# Reshaping a nanobody against a DUF5667 protein

The target is a DUF5667 domain-containing protein from the Parcubacteria group, possibly just one domain of it: MGEEIPNEERMIEQSEVIELLRTRGIDDPEVKEFVLKWTTQQETLATEAGTARASITFNISRSELYLAVGDKDGALQALEDARVQAHQEGEIELYNQIMIKMDEVEEK

The starting design is a 122-residue nanobody: QVQLQESGGGSVQAGGSLKLSCAASGRTFSELVMGWFRQAPGQDREFVATISLLGFTSYADSVKGRFTISRDNAKNTGYLQMNSLKPEDTAVYYCAAGQAFMFRSASLYDYWGQGTQVTVSS

Co-folded model of the target and the binder:
């Protein structure tokens, strides 16, 4: 068999990032580094997939980070970007899900 | 430590174009998220655009479709191409950089330039 390549880097779950933002805050250098790693992973995945759905999903995930740091306007803008793209690409189910999320963010 | 310097500002008639540059020194620019903010007289500083390490972008609604943020990591420089300029775009434009995420809030960026004036006349 060929040489085994170890996988030493794990995928960071979004829930881990959100929990750290909520409990330790964005000003903590370790949290900043963790957010950067997660963002790089997500952007890389979206770029490698090369699909509209991957880009829309990334923008939905971005909105959650904005909410975690109290940036409601940033969250709504990320969701609006996702919604416009979902409409343009005919992603009806995602479009409807995004609309529901936007209503929830606006009411809070 | 990172130092940022804006250039390319000036006066232009409405409908015109300008391209701003933000030169970074000290730290490798490719490790930084970069953004542009602006402040008109008597107004709060306003988010304009941000670009991630891998080139994903976000824009304020007021400039979307007219402005384009970009970066050249080999030159440690960010850019803001401003087309179809309006008098409402008149402001001091600031380059900002940080390590974490393409945030839209000025308070989450660690490094700032001194600003460059853009004036758009009717």
């Amino acid at each position: 068999m060929g040489e085994e390549i170890p996988n030493e880097e794990r995928m960071i779950e979004q829930s881990e990032v959100i929990e750290l933002l909520r409990t330790r805050g964005i000003d903590d250098p370790e949290v900043k580094e963790f957010v950067l790693k997660w963002t790089t992973q997500q952007e890389t995945l979206a770029t490698e997939a090369g699909t509209a759905r991957a880009s829309i999903t990334f923008n939905i995930s971005r909105s959650e980070l904005y909410l975690a740091v109290g940036d409601k306007d940033g969250a709504l803008q990320a969701l609006e970007d996702a919604r416009v793209q979902a409409h343009q690409e005919g992603e009806i189910e995602l479009y409807n899900q995004i609309m529901i999320k936007m209503d929830e963010v606006e009411e809070k | 430590q990172v130092q940022l310097q804006e250039s390319g500002g000036g006066s232009v008639q409405a409908g015109g174009s300008l391209k701003l540059s933000c030169a970074a020194s000290g730290r490798t620019f490719s490790e930084l998220v970069m953004g542009w903010f602006r402040q008109a007289p008597g107004q709060d500083r306003e988010f304009v655009a941000t670009i991630s390490l891998l080139g994903f972008t976000s824009y304020a609604d007021s400039v979307k479709g007219r402005f384009t943020i970009s970066r050249d990591n080999a030159k440690n420089t960010g850019y803001l191409q401003m087309n179809s300029l309006k008098p409402e775009d008149t402001a001091v434009y600031y380059c900002a950089a940080g390590q974490a995420f393409m945030f839209r809030s000025a308070s989450l960026y660690d490094y700032w330039g001194q600003g460059t004036q853009v004036t758009v006349s009717s």

The structures and binding effects described here may be plausible, but all are computed and none is measured. Residues are numbered sequentially along each chain, without an antibody numbering scheme.

The nanobody sits on a largely helical surface. In CDR3, F101 lies against target V35, T39, R62, L65 and Y66, and F103 against target I26, Y66 and V69, with M102, R104 and L108 making contacts nearby. In CDR2, S52, L54 and F56 gather around the target's E43. Framework residue K64 forms a salt bridge with target D81.

1. A100→D/D110→W is predicted to weaken binding drastically. Both original CDR3 residues only graze the target, A100 near its K32, V35, L36 and T39, and D110 near its K32. The variant has no reliable pose. A charge beside hydrophobic residues could be costly, as could a bulky ring, but the two effects cannot be separated.

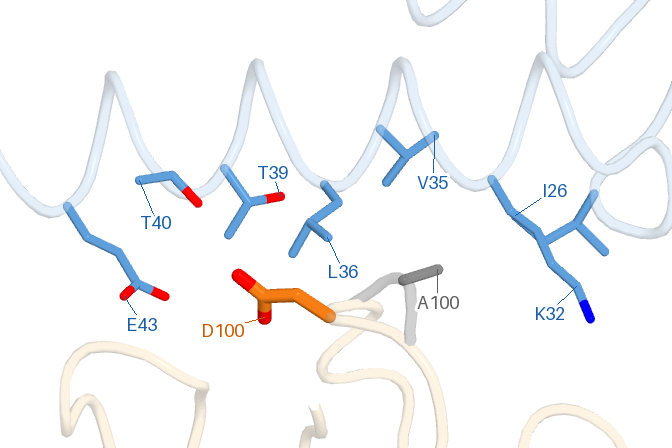
A100→D laid onto the earlier design's pose, with the old side chain gray, the new one orange and target residues, including K32, V35, L36 and T39, blue. Here and below, any dashes link polar atoms that lie close in one sampled model; the text goes by what most predictions agree on, which may be fewer bonds.

2. With Q99→E, predicted affinity rises, and this becomes the best design so far. The CDR3 side chain keeps its size and gains a negative charge. It only brushes the target's L36 before and after, so the contacts do not explain the gain.

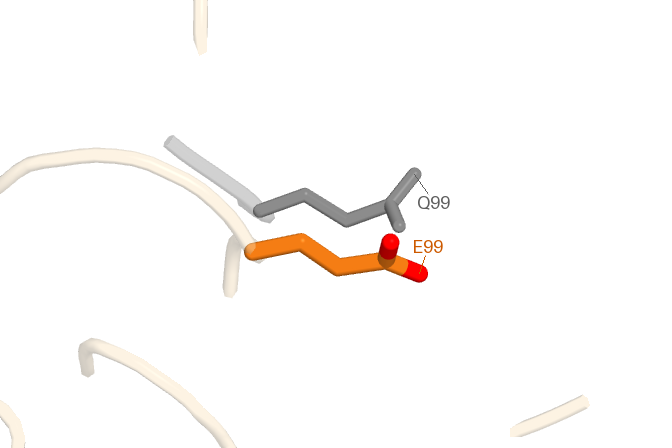
Q99→E, with no target residue close enough to be drawn.

3. L54→I/F103→E is far inferior by the score. Previously, L54 rested on target E43 and hydrogen-bonded to it through the backbone, while F103 lay against target I26 and V69. No dependable pose remains. A carboxylate seems ill suited to those hydrophobic neighbours, though this pair alone cannot assign the blame.

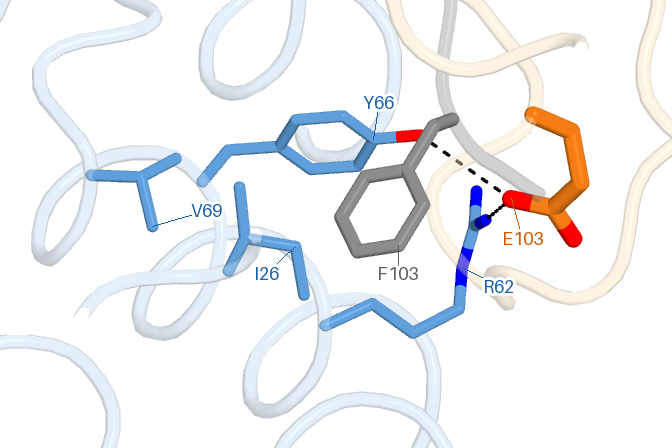
F103→E beside target I26, R62, Y66 and V69.

4. Predicted affinity falls with F56→L/L108→Y. In CDR2, F56 lay against target E43 and F58; the leucine touches target F58 and R62 and makes a backbone hydrogen bond to E43. Position 108 stays on target I26, while the binder's M102 loses its packing against target R62. Either replacement could be responsible, and neither is kept.

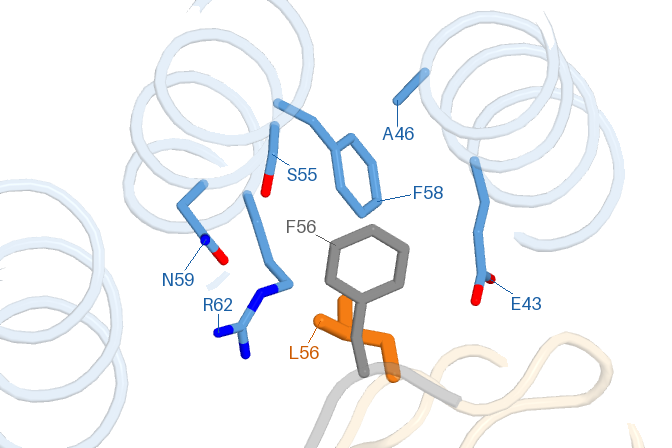
F56→L among target E43, S55, F58, N59 and R62.

5. S58→N/G98→V is expected to enhance affinity, and both replacements carry forward. In CDR2, the serine's hydrogen bond to target Q77 gives way to one from asparagine to target Y66. At the base of CDR3, valine just reaches target K32, where glycine had no lasting contact. The new bond or a stiffer loop might help, but the credit belongs to the pair.

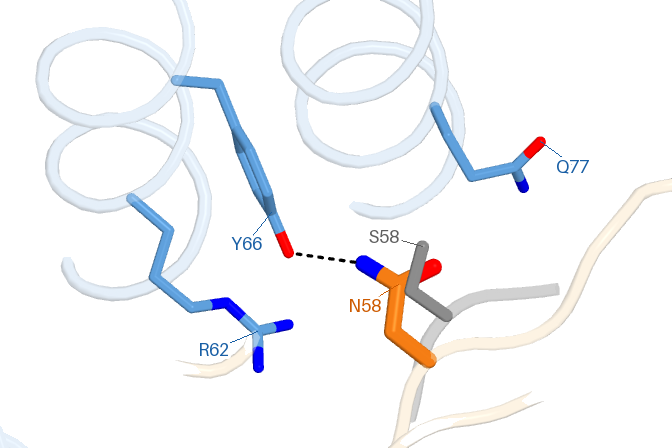
S58→N near target R62, Y66 and Q77.

6. For L54→I alone, predicted affinity is lower. Both side chains rest on target E43, so the contacts offer no explanation. Isoleucine branches closer to the backbone, which may suit this CDR2 turn poorly. The loss is smaller than in variant 3, suggesting that F103→E contributed much of that one.

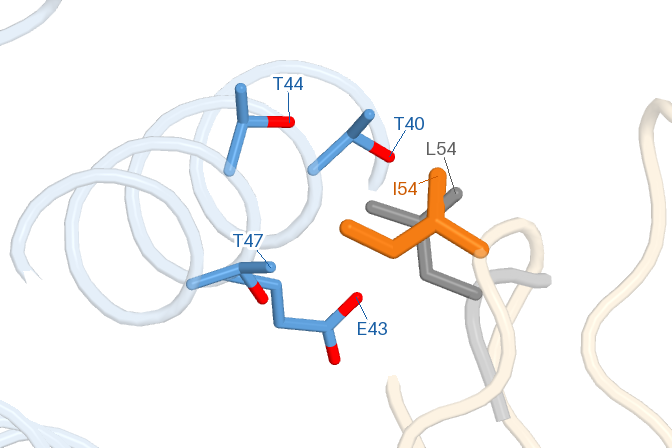
L54→I near target T40, E43, T44 and T47.

7. A100→G is predicted to strengthen binding and joins the best design so far. Alanine had been pressing on target K32 and V35, whereas glycine only skims target L36 and T39. Elsewhere, the binder's N58 gains hydrogen bonds to target Q77 and the G74 backbone, and F56 shifts from target E43 to N59, although D110 loses a salt bridge to target K32. Removing the methyl group may let the nanobody settle more comfortably.

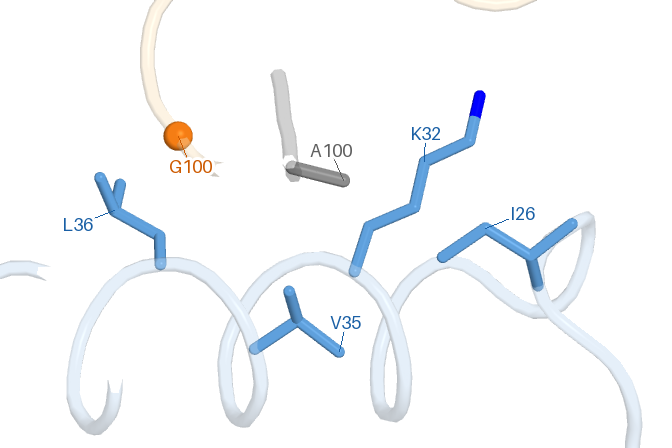
A100→G beside target I26, K32, V35 and L36.

8. Predicted affinity falls steeply with F103→L. The phenylalanine sat against target I26, V35 and V69, and the leucine variant cannot be placed with confidence. Being hydrophobic is apparently not enough here: the patch may need the reach and flat face of a ring.

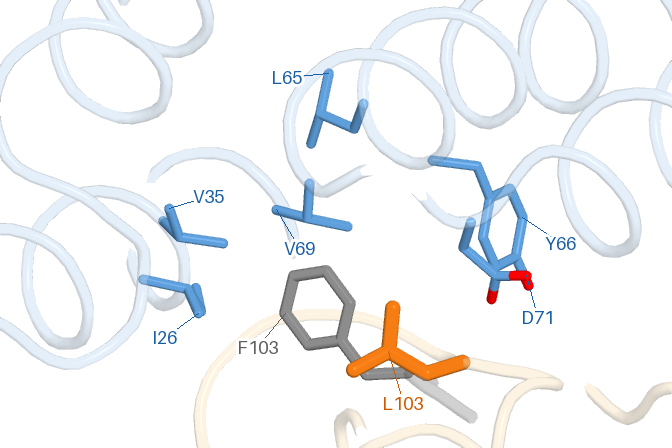
F103→L among target I26, V35, L65, Y66 and V69.

9. F103→N is expected to reduce affinity severely. Again the ring that touched target I26, V35 and V69 is gone, and no convincing pose emerges. A small polar amide is a poor match for these side chains, which fits the idea that this position needs a large nonpolar surface.

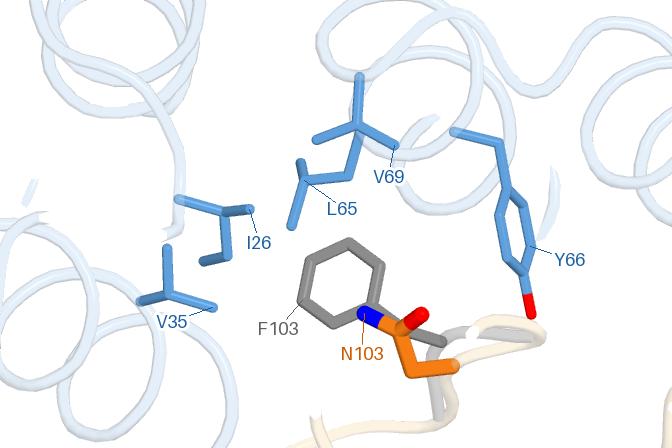
F103→N laid onto the earlier design's pose, near target I26, V35, L65, Y66 and V69.

10. L108→Y on its own is superior by the score and is kept. Tyrosine preserves leucine's contact with target I26 and extends to target K32, whose long side chain can lie along a ring. The binder's F103 also trades target V35 for L21, L65 and Y66. The loss in variant 4 may therefore have come from F56→L, though the surrounding design has changed since then.

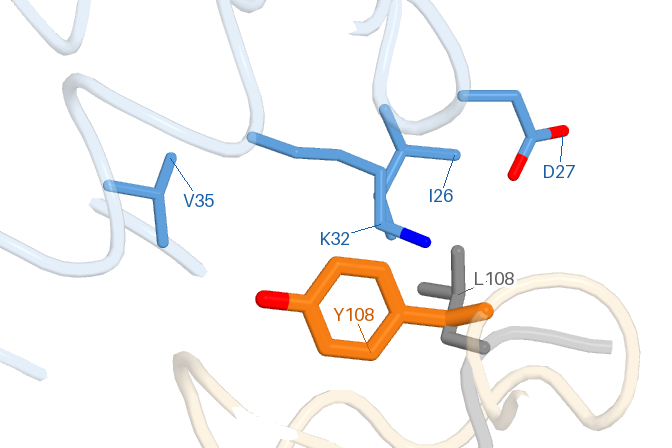
L108→Y beside target I26, D27, K32 and V35.

11. M102→L leaves predicted affinity about the same, so methionine stays. Both residues lie against target R62 and hydrogen-bond to target Y66 through the backbone. That bond needs no particular side chain, and leucine seems to offer comparable packing.

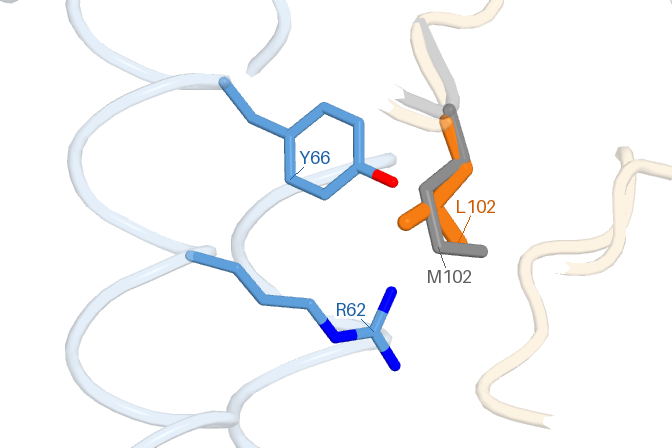
M102→L next to target R62 and Y66.

12. S107→N makes little difference to predicted binding and is not carried forward. Serine and asparagine both hydrogen-bond from CDR3 to the target's loop residue D27, as small neutral donors readily can. The binder's Y108 adds a backbone hydrogen bond to target K32, with no clear benefit.

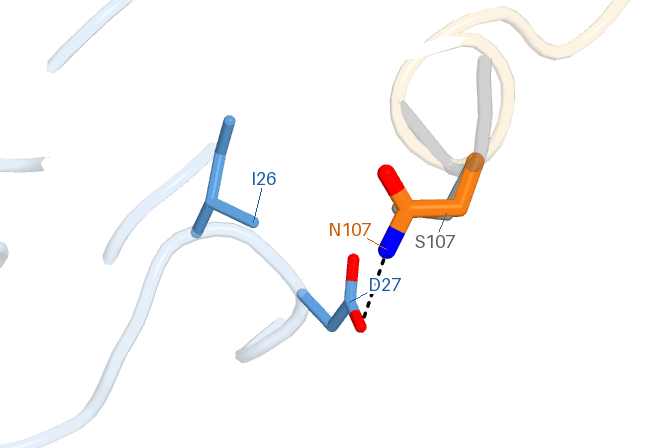
S107→N near target I26 and D27.

13. With N58→Q, predicted affinity holds roughly level, and asparagine stays. The longer glutamine keeps the hydrogen bond to the target's G74 backbone, but merely packs against target Y66 and Q77, where asparagine made hydrogen bonds. The binder's S52 and T57 also lose bonds to target E43 and R62, while Y108 gains one to target K32. The added packing may offset these losses.

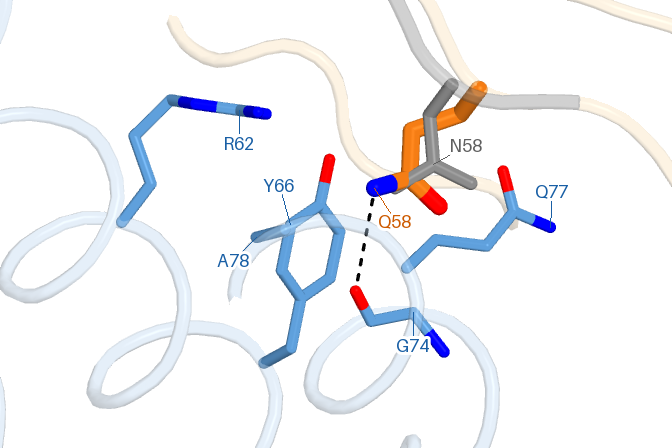
N58→Q among target R62, Y66, G74, Q77 and A78.

14. S107→E is predicted to weaken binding greatly. Serine's hydrogen bond to target D27 disappears, and glutamate finds no stable partner. CDR2 also shifts, losing bonds to target R62 and G74, and a restored salt bridge from binder K64 to target D81 does not compensate. Since neutral asparagine was tolerated, repulsion from the target's D27 is the likely cause.

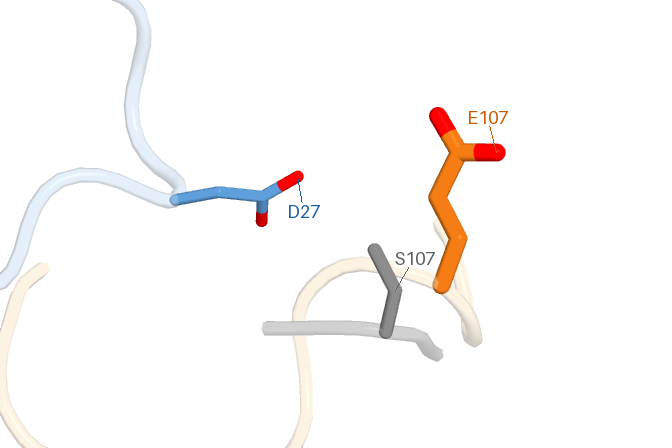
S107→E with target D27.

15. Predicted affinity is lower for L54→G/V98→E. Glycine exchanges leucine's packing on target E43 for a backbone hydrogen bond, while position 98 has no lasting target contact before or after. The binder's F103 slips off target L21 and L65, and T57 loses its bond to target R62. These losses could stem from either replacement, and the pair is dropped.

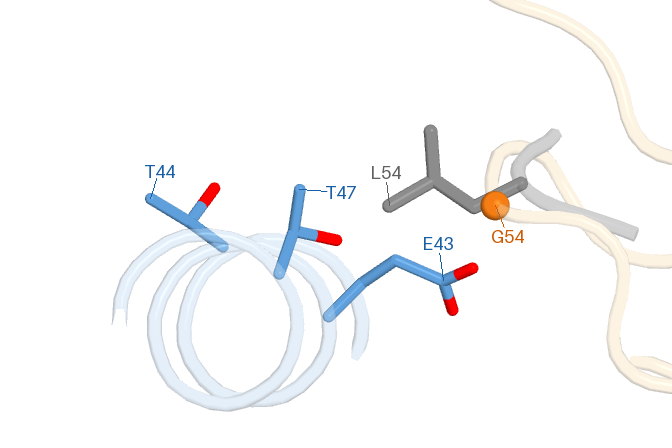
L54→G near target E43, T44 and T47.

16. L54→G alone is expected to enhance affinity and becomes the best design so far. The backbone hydrogen bond to target E43 again replaces side-chain packing. The binder's N58 now also leans on target Y66, and Y108 gains a backbone bond to target K32. Glycine may let the turn approach the carboxylate more easily than leucine or isoleucine does. This result points to V98→E as the problem in variant 15, perhaps because a charge there disturbs the base of CDR3.

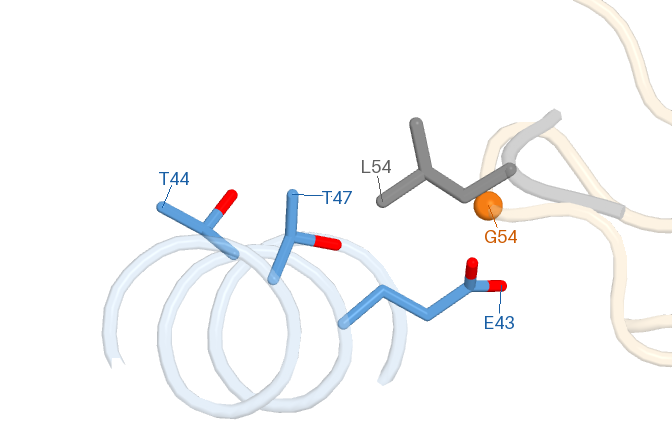
L54→G on its own, near target E43, T44 and T47.

17. L53→P leaves predicted binding essentially unchanged, so leucine stays. Either CDR2 residue makes only glancing contact with target E43, which may be why even a rigid proline is tolerated. The binder's F101 loses contact with target W38, and Y108 loses its backbone bond to target K32, at little apparent cost.

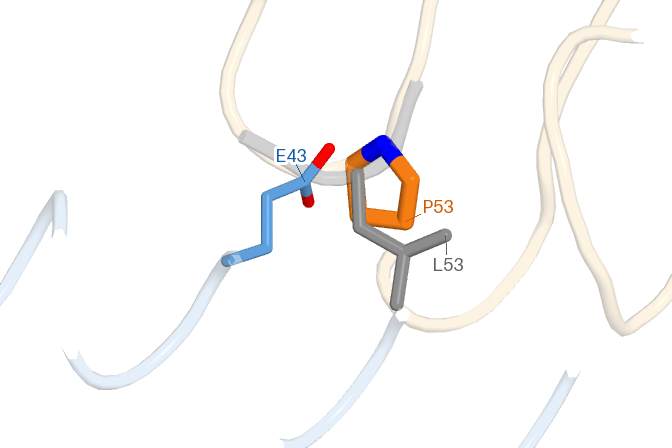
L53→P near target E43.

The best design overall is variant 16, which carries L54→G/S58→N/G98→V/Q99→E/A100→G/L108→Y. Its modelled interface is confident, and its predicted affinity is far higher than that of the starting design.

Its sequence is: QVQLQESGGGSVQAGGSLKLSCAASGRTFSELVMGWFRQAPGQDREFVATISLGGFTNYADSVKGRFTISRDNAKNTGYLQMNSLKPEDTAVYYCAAVEGFMFRSASYYDYWGQGTQVTVSS

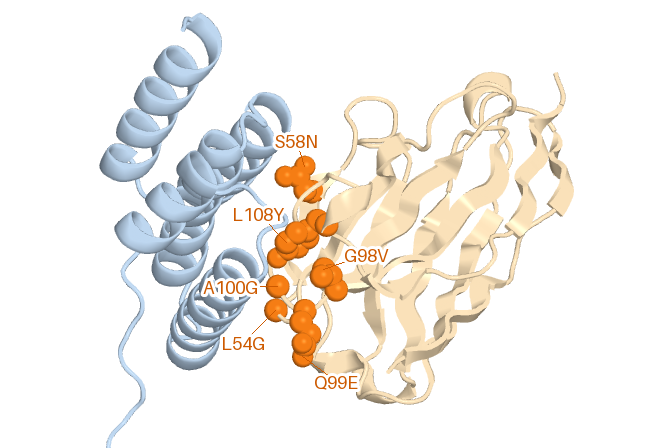
The final complex, with the target pale blue, the binder pale orange and the side chains that differ from the start as orange spheres.

## What this target wants

The predictions favor an aromatic core in CDR3. The binder's F103 covers target L21, I26, L65, Y66 and V69, and every variant lacking it fares far worse. F101, never replaced, lies against target V35, W38, T39, R62, L65 and Y66. Tyrosine at binder position 108 spans target I26 and K32, while methionine or leucine serves at 102. At the edges, binder R104 and D110 form salt bridges with target D71 and K32, respectively.

In CDR2, the modelled interface relies on hydrogen bonds: S52 and the G54 backbone to target E43, the T57 backbone to target R62, and N58 to target Y66, G74 and Q77. Glutamine does about as well at 58. The binder's F56 adds a ring against target S55, F58 and N59.

The predictions also favor glycine at binder positions 54 and 100, glutamate at 99, and a small neutral hydrogen-bond donor at 107. They argue against giving up the ring at 103, placing isoleucine at 54, putting an acid at 107 opposite target D27 and, less directly, introducing glutamate at 98.